# Mutating an antibody Fv against a metal-sulfur cluster biosynthetic enzyme

Target enzyme, possibly a single domain of it: MITKEDVLKAIEDVKHPAIDLSLVELGIVKTVEVENNKVKIIFAFPFPNIPIADMLINSIKQPIIGLGAEYEDSIVMMTEEEKQRFLMLEQSAWKGM

Starting Fv: VH: EVKLVESEGGLVQPGSSMKFSCTASGFTFSIYAMAWVRQVPGKGLEWVANILNNESKKDYLDSLKSRFIISRDNAKNILYLQMSSLKSEDTATYYCARRIFFIALDYWGQGTTLTVSS VL: DIVMTQSQKFMSTSVGDRVSVTCKASQNIKFLLAWYQQKPGQSPKALIYSASVRYSGVPDRFTGSGSGTDFTLTINNVQSEDLAYFCQQNYNRRLTFGGGTKLEIK

Modelled complex:
């Protein structure tokens, strides 16, 4: 039986390709729900049409599928507070330089 | 609707100082990084400076950092560029732009022209 | 600084053509490249970011491709306008632009 702790361990270190922080720390992974063997991820993005959204989603999905879980996800927009935090973090942790 | 409006440009003599402002509206100014980019008529774009959502980090084109100062007033939604010891090669149209680091410069002002001539 | 090179400053073309504008980075910048369009007398307009993603409202006749050091903007069905295109690296805080490529429509 897959636990929420198992899922969090599998994804907590998955990093953004351009920002030196995890997708969990950035708030892009908003919620993780585990019920029996089913994992549901809610992703939150700061803007519509995020250029690398599919890549970000797959970087979370693949480790979870690797646990043998049934997987589903959905996408929401960040609230203004979540977006403000995201923009602060990207400015401070930009990998370039 | 995001809008960025630069202050009026001008004609100045070499050695002079000038300050541009850029008034922002249609978005929460205080959470975005901002940049200045300039363009000599008929030539390419040259990044001048950027500033984080607050003034904690400022970056400049190396050749300009002794003479140019970027700043911002988040209460008034204004970005500034203070330029001193102006030279003829500083003649250009100056644009303010909003920066989102992983996206780039998504919104630009109309531009304001500085002419440095004796 | 990361040098961005657009080797073709001018390109002659005709309405309806397919053209490719190239941009080369002096080092690996991954996918962190943007393209801008500029019409005469106007400010630049964001066209593509992250090498291949169109900004909202940008027609699908514009496509971006490439990664690492070599990048291409492909313009299908060129329109009757005198336009310039600039690439820009977004790899670090110190932005740099290519010299630009101007389409001359005959």
């Amino acid at each position: 039986m897959i636990t929420k702790e198992d899922v969090l361990k599998a994804i907590e270190d998955v990093k953004h390709p351009a920002i030196d922080l995890s997708l969990v720390e950035l708030g892009i992974v908003k919620t993780v729900e585990v019920e029996n063997n089913k994992v549901k991820i809610i992703f939150a993005f700061p803007f519509p049409n995020i250029p690398i959204a599919d890549m970000l989603i797959n970087s979370i999905k693949q480790p979870i599928i690797g646990l043998g879980a049934e997987y589903e996800d959905s996408i929401v927009m960040m609230t203004e507070e979540e977006k403000q935090r995201f923009l602060m973090l990207e400015q401070s942790a930009w990998k370039g330089m | 609707e995001v809008k960025l409006v630069e202050s009026e440009g001008g004609l100045v003599q070499p050695g002079s100082s000038m300050k541009f402002s850029c008034t922002a509206s249609g978005f929460t100014f205080s959470i975005y990084a901002m940049a200045w980019v300039r363009q000599v008529p008929g030539k390419g774009l040259e990044w001048v400076a950027n500033i984080l959502n607050n003034e904690s980090k400022k970056d400049y084109l190396d050749s300009l950092k002794s003479r140019f100062i970027i700043s911002r007033d988040n209460a008034k939604n204004i970005l500034y560029l203070q330029m001193s010891s102006l030279k003829s090669e500083d003649t250009a149209t100056y644009y303010c732009a909003r920066r989102i680091f992983f996206i780039a410069l998504d919104y630009w002002g109309q531009g304001t022209t500085l002419t440095v001539s004796s | 600084d990361i040098v961005m090179t657009q080797s073709q400053k001018f390109m002659s073309t005709s309405v309806g053509d397919r053209v490719s504008v190239t941009c080369k980075a002096s080092q690996n910048i991954k996918f962190l490249l943007a393209w801008y369009q500029q019409k005469p007398g106007q400010s630049p307009k964001a066209l593509i970011y992250s090498a291949s993603v169109r900004y909202s409202g940008v027609p699908d006749r514009f496509t971006g491709s490439g990664s690492g050091t070599d990048f291409t903007l492909t313009i299908n069905n060129v329109q009757s306008e005198d336009l310039a295109y600039f690439c820009q690296q977004n790899y670090n805080r110190r932005l740099t632009f290519g010299g630009g490529t101007k389409l001359e429509i005959k």

The site combines a helix, which presents Gln84, Phe86, Leu87, Met88, Glu90 and Gln91, with loops around Pro17, from Phe47 to Ile52, and from Trp94 to Met97. Binder residues are marked HC (heavy chain) or LC (light chain), and unmarked residues belong to the target. Numbering runs sequentially along each chain and follows no antibody scheme.

None of these binders has been made or assayed; all structures and binding effects are predictions. Each mutant is built from and compared with the reference, the best design up to that point.

## HC isoleucine 31 to leucine

HC Ile31, in CDR-H1, rests against Gln84 and Leu87, and its backbone hydrogen-bonds to Gln91. The mutant scores below the reference and is dropped. Leucine keeps all these contacts, so they do not explain the result, though the position may prefer a side chain branched at the beta carbon.

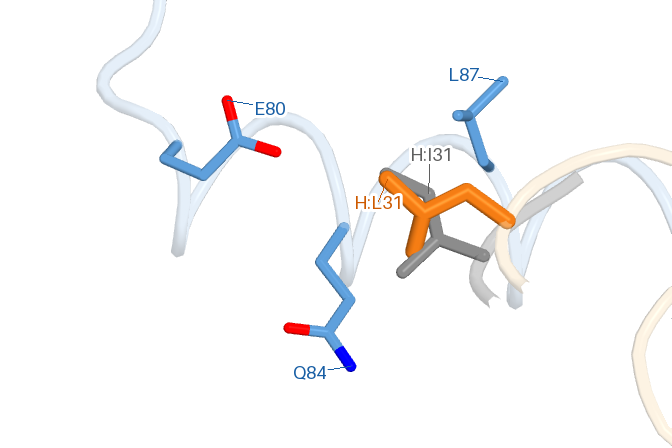
HC isoleucine 31 (gray) to leucine (orange), with the target's Glu80, Gln84 and Leu87 in blue. Only one of the repeated predictions is pictured each time, with dashes for its possible hydrogen bonds; the text goes by what most predictions agree on, which may be fewer bonds.

## HC phenylalanine 101 to leucine

In CDR-H3, HC Phe101 lies against Glu90, Gln91 and Trp94 and makes a backbone hydrogen bond to Glu90. The predicted effect is neutral, and phenylalanine stays. Leucine reproduces the same interactions, which suggests that an aliphatic side chain can stand in for the ring.

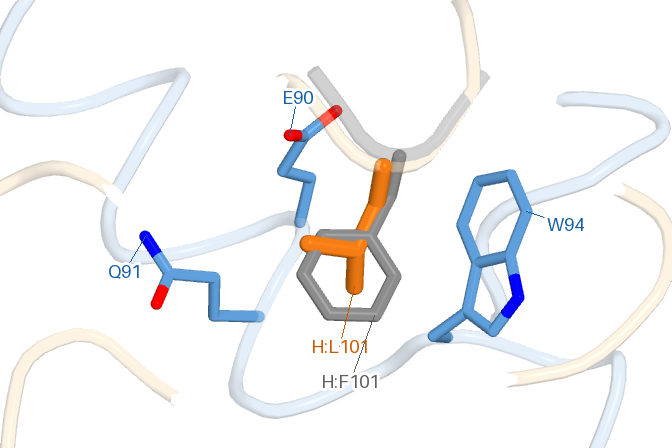
HC phenylalanine 101 to leucine, beside Glu90, Gln91 and Trp94.

## HC isoleucine 31 to threonine and LC valine 53 to alanine

HC Ile31 touches Gln84 and Leu87, while LC Val53, in CDR-L2, meets Pro51. The double mutant outperforms the reference in silico and takes its place.

Threonine gives up Leu87 but keeps Gln84 and the backbone bond to Gln91, and alanine still reaches Pro51. Elsewhere, HC Phe102 gains His16 and Ile52. The smaller side chains may let the Fv settle differently, but neither mutation can be credited alone.

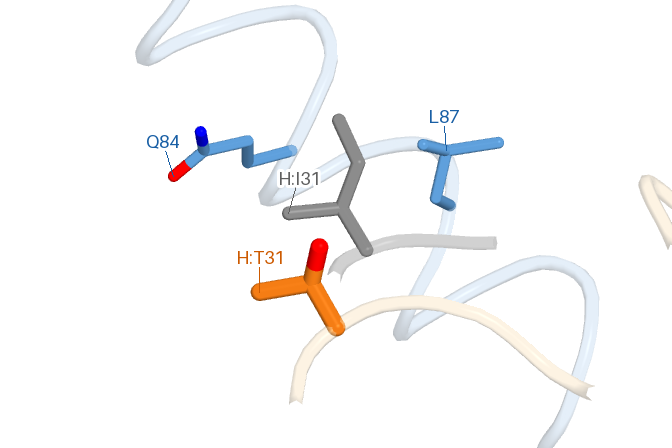
HC isoleucine 31 to threonine, with Gln84 and Leu87.

## HC threonine 31 to valine

HC Thr31 contacts Gln84 and bonds to Gln91 through its backbone. By the model, the valine mutant is more likely to bind, and it becomes the reference. Both interactions persist, and Met88 is added. Valine has threonine's branched shape with a methyl in place of the hydroxyl, which probably suits the nonpolar methionine better.

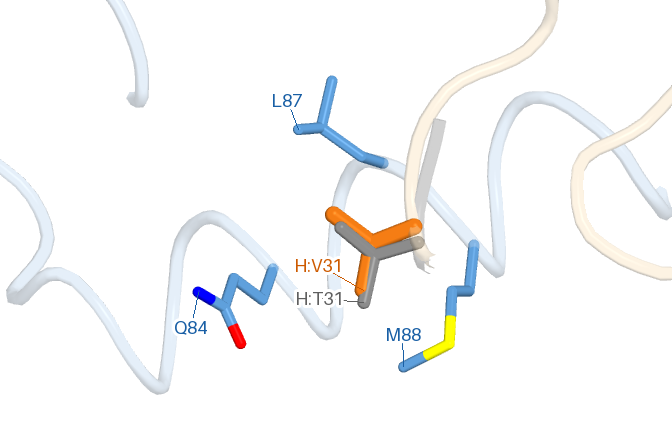
HC threonine 31 to valine, near Gln84, Leu87 and Met88.

## HC tyrosine 32 to arginine

HC Tyr32, in CDR-H1, leans on Leu87. The predicted effect is strongly negative, so tyrosine is retained. The arginine cannot be placed reliably, leaving its contacts unknown. One possibility is that a flexible, charged chain covers the leucine poorly compared with an aromatic ring.

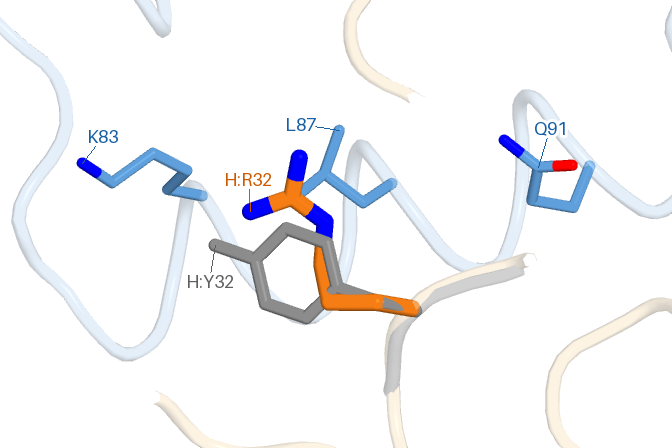
HC tyrosine 32 to arginine, with Lys83, Leu87 and Gln91.

## LC arginine 93 to tryptophan

In the current reference, LC Arg93 of CDR-L3 hydrogen-bonds to the backbone of Gln91. This mutant underperforms in silico and is set aside. Tryptophan only grazes Gln91 and Trp94, while LC Lys30 loses its bond to the Pro17 backbone and picks up Met97. The ring seems to offer too little contact to repay the lost hydrogen bonds.

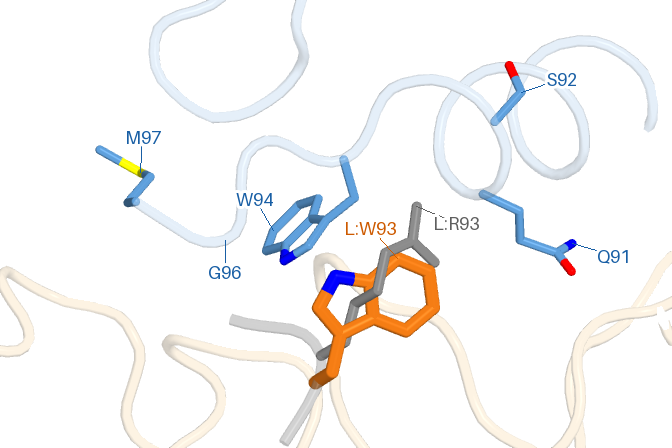
LC arginine 93 to tryptophan, with Gln91, Ser92, Trp94, Gly96 and Met97.

## HC phenylalanine 101 to asparagine

HC Phe101 spans Glu90, Gln91 and Trp94, where the helix gives way to a loop. The asparagine mutant scores far below the reference and is not kept.

Asparagine preserves the backbone bond to Glu90, adds a side-chain bond to it and still touches Trp94, but it loses Gln91. Since leucine is tolerated here, the likely cost is the loss of hydrophobic bulk. An amide must also shed water to enter an interface, which can cancel the value of a new hydrogen bond.

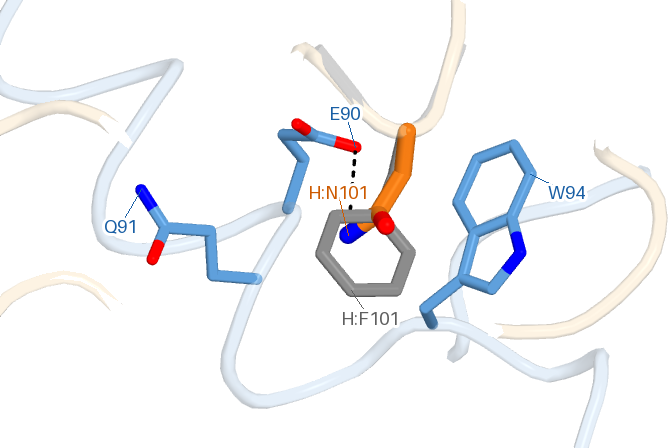
HC phenylalanine 101 to asparagine, among Glu90, Gln91 and Trp94.

## HC phenylalanine 102 to leucine

HC Phe102, in CDR-H3, contacts His16, Ile50, Ile52 and Trp94, with a backbone hydrogen bond to Glu90. Here the predicted effect is positive, and leucine is carried forward. It keeps Trp94 and the bond, and exchanges the other partners for Phe47 and Phe86. A smaller, nonplanar side chain may fit more comfortably among these aromatic rings.

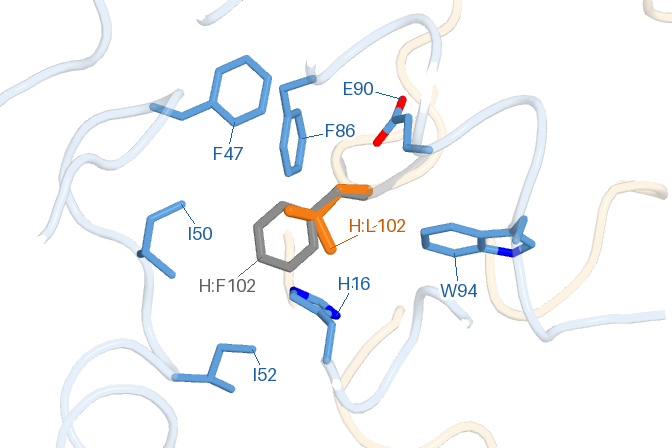
HC phenylalanine 102 to leucine, with His16, Phe47, Ile50, Ile52, Phe86, Glu90 and Trp94.

## LC tyrosine 91 to serine

LC Tyr91, in CDR-L3, hydrogen-bonds to Trp94 through its backbone. The mutant scores about level with the reference, which is unchanged. Serine makes the same bond, plausibly because it needs no particular side chain. Nearby shifts appear to balance: LC Lys30 trades its Pro17 bond for contact with Met97, Gly96 passes from LC Asn92 to LC Leu32, and HC Leu102 leaves Phe47.

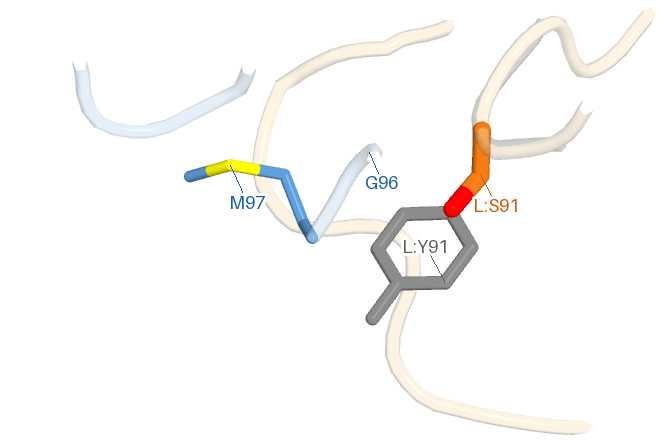
LC tyrosine 91 to serine, near Gly96 and Met97.

## HC isoleucine 103 to glutamine

HC Ile103, in CDR-H3, sits against Phe47. The model rates the mutant less likely to bind, so isoleucine remains. Glutamine still meets Phe47, and HC Val31 even gains Leu87. The difference is therefore probably chemical, a polar amide being a poorer partner for the phenyl ring than a hydrocarbon.

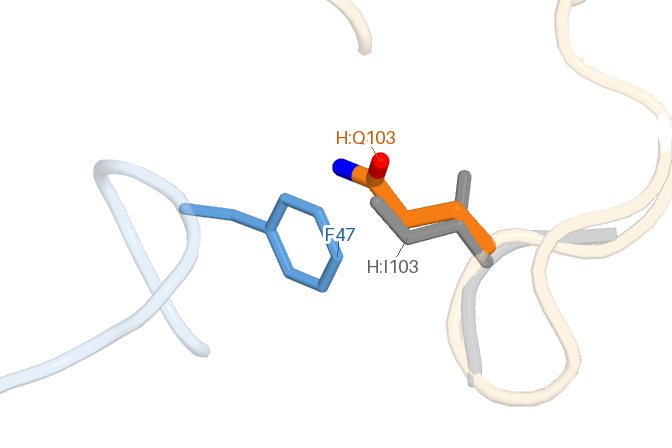
HC isoleucine 103 to glutamine, beside Phe47.

## HC phenylalanine 101 to arginine and LC asparagine 90 to phenylalanine

HC Phe101 covers Glu90, Gln91 and Trp94, whereas LC Asn90, in CDR-L3, only brushes Trp94. The pair underperforms by a wide margin in silico, and neither mutation is kept.

Arginine retains Glu90 and Trp94 and bonds to the Gln91 backbone, while LC Phe90 stays marginal. HC Ala33 loses Gln91, HC Leu102 loses Phe47, and LC Lys30 moves from Pro17 to Met97. A penalty for polarity at HC 101 would agree with the asparagine result, but the bulky LC ring could also be responsible.

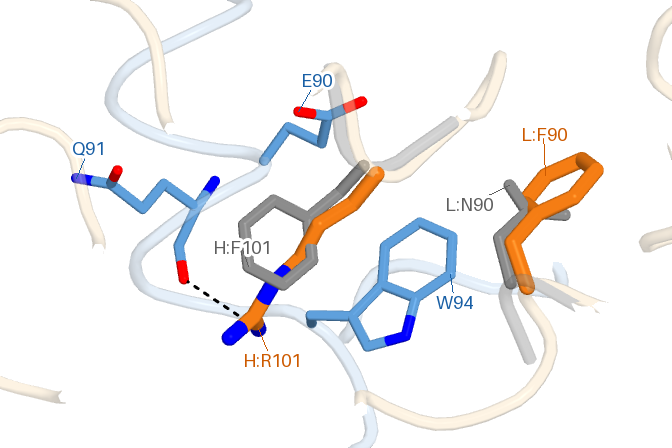
HC phenylalanine 101 to arginine and LC asparagine 90 to phenylalanine, with Glu90, Gln91 and Trp94.

## LC leucine 32 to phenylalanine

LC Leu32, in CDR-L1, flanks Trp94. The predicted effect is negligible, and the reference keeps leucine. Phenylalanine reaches Ala18 as well as Trp94, but the bond from LC Lys30 to the Pro17 backbone disappears. The gain and the loss may offset each other.

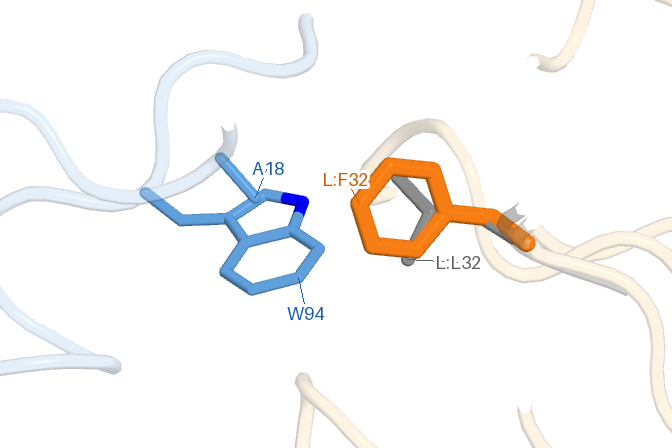
LC leucine 32 to phenylalanine, with Ala18 and Trp94.

## HC asparagine 53 to tyrosine

HC Asn53, in CDR-H2, touches Gln91 and forms a backbone hydrogen bond with it. The mutant scores above the reference and replaces it. Tyrosine holds both interactions and extends to Met88, although HC Leu102 loses Phe47. As with HC Val31, covering the methionine is a plausible source of the gain.

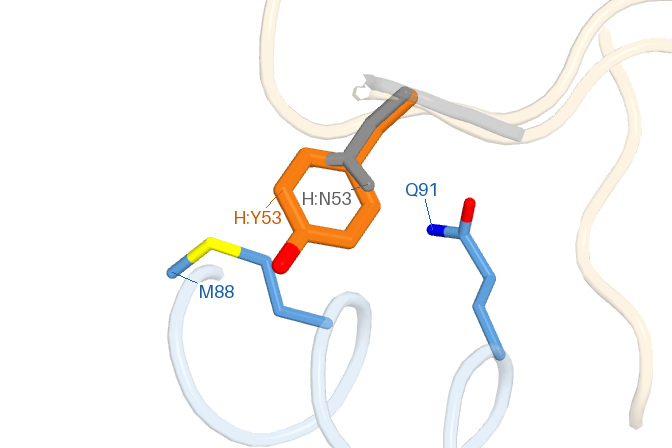
HC asparagine 53 to tyrosine, beside Met88 and Gln91.

## HC tyrosine 53 to methionine and HC isoleucine 100 to histidine

HC Tyr53 lies over Met88 and Gln91, and HC Ile100, in CDR-H3, bridges Phe47 and Leu87. By the model, this mutant is much less likely to bind, and both mutations are discarded.

Methionine keeps the tyrosine's contacts, and histidine keeps the isoleucine's while adding a hydrogen bond to Glu90. Around them, HC Val31 loses Met88, and HC Ala33 and HC Phe101 lose Gln91. HC Leu52 and HC Arg99 gain Trp94, and HC Phe101 gains Ala18. A polar ring between hydrophobic residues may shift the heavy chain on the helix, but the two mutations cannot be separated.

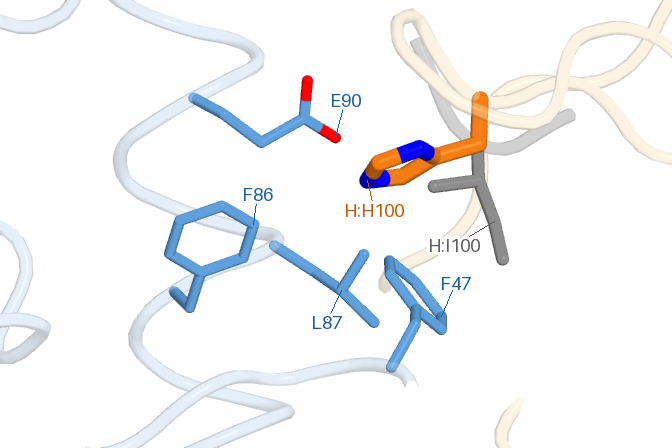
HC isoleucine 100 to histidine, with Phe47, Phe86, Leu87 and Glu90.

## LC tyrosine 91 to serine, with HC Tyr53 present

LC Tyr91 still makes its backbone bond to Trp94 in this reference. The predicted effect is again neutral, and tyrosine stays. This time serine bonds to the Met97 backbone instead. Contact with Met97 passes from LC Asn92 and LC Arg93 to LC Lys30 and LC Leu32, and LC Lys30 releases Pro17. This region seems to allow several comparable arrangements.

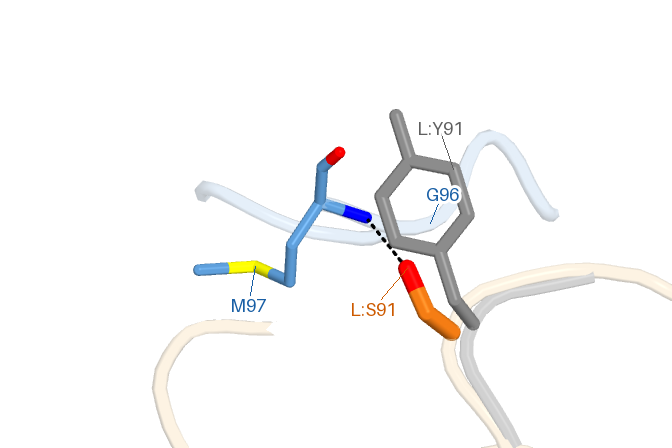
LC tyrosine 91 to serine, shown with Gly96 and Met97.

## The resulting Fv

The best design carries HC isoleucine 31 to valine, HC asparagine 53 to tyrosine, HC phenylalanine 102 to leucine and LC valine 53 to alanine. It scores far above the starting Fv, and its interface is predicted with confidence.

Final sequences: VH: EVKLVESEGGLVQPGSSMKFSCTASGFTFSVYAMAWVRQVPGKGLEWVANILYNESKKDYLDSLKSRFIISRDNAKNILYLQMSSLKSEDTATYYCARRIFLIALDYWGQGTTLTVSS VL: DIVMTQSQKFMSTSVGDRVSVTCKASQNIKFLLAWYQQKPGQSPKALIYSASARYSGVPDRFTGSGSGTDFTLTINNVQSEDLAYFCQQNYNRRLTFGGGTKLEIK

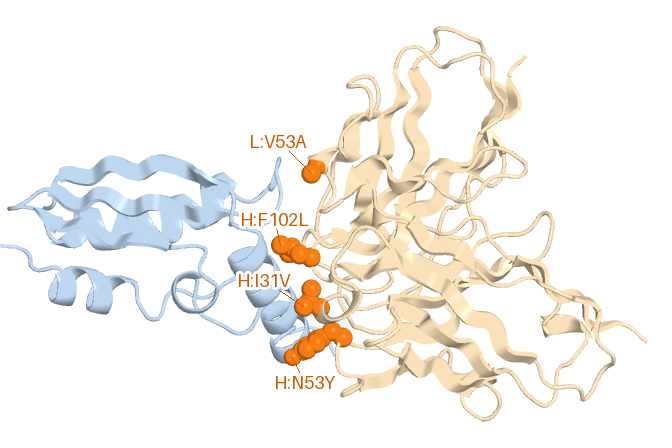
The final complex, with the target pale blue, the binder pale orange and the side chains that differ from the start as orange spheres.

## What this target wants from a binder

The predictions favor a hydrophobic run at HC 100 to 103, facing Phe47, Phe86, Leu87 and Trp94 and tied to Glu90 by backbone hydrogen bonds. The preferred pattern has isoleucine at both ends, phenylalanine or leucine at HC 101, and leucine at HC 102. Along the helix, they favor compact, branched valine at HC 31 and tyrosine at HC 53, both reaching Met88 while their backbones bond to Gln91, with HC Tyr32 covering Leu87.

The light chain appears tolerant of size changes at LC 32 and LC 91, but arginine is preferred to tryptophan at LC 93. The predictions argue against leucine at HC 31, arginine at HC 32, and polar side chains in the CDR-H3 run, even those that add a hydrogen bond. That last warning is clearest at HC 101 and HC 103, where single mutations isolate the effect.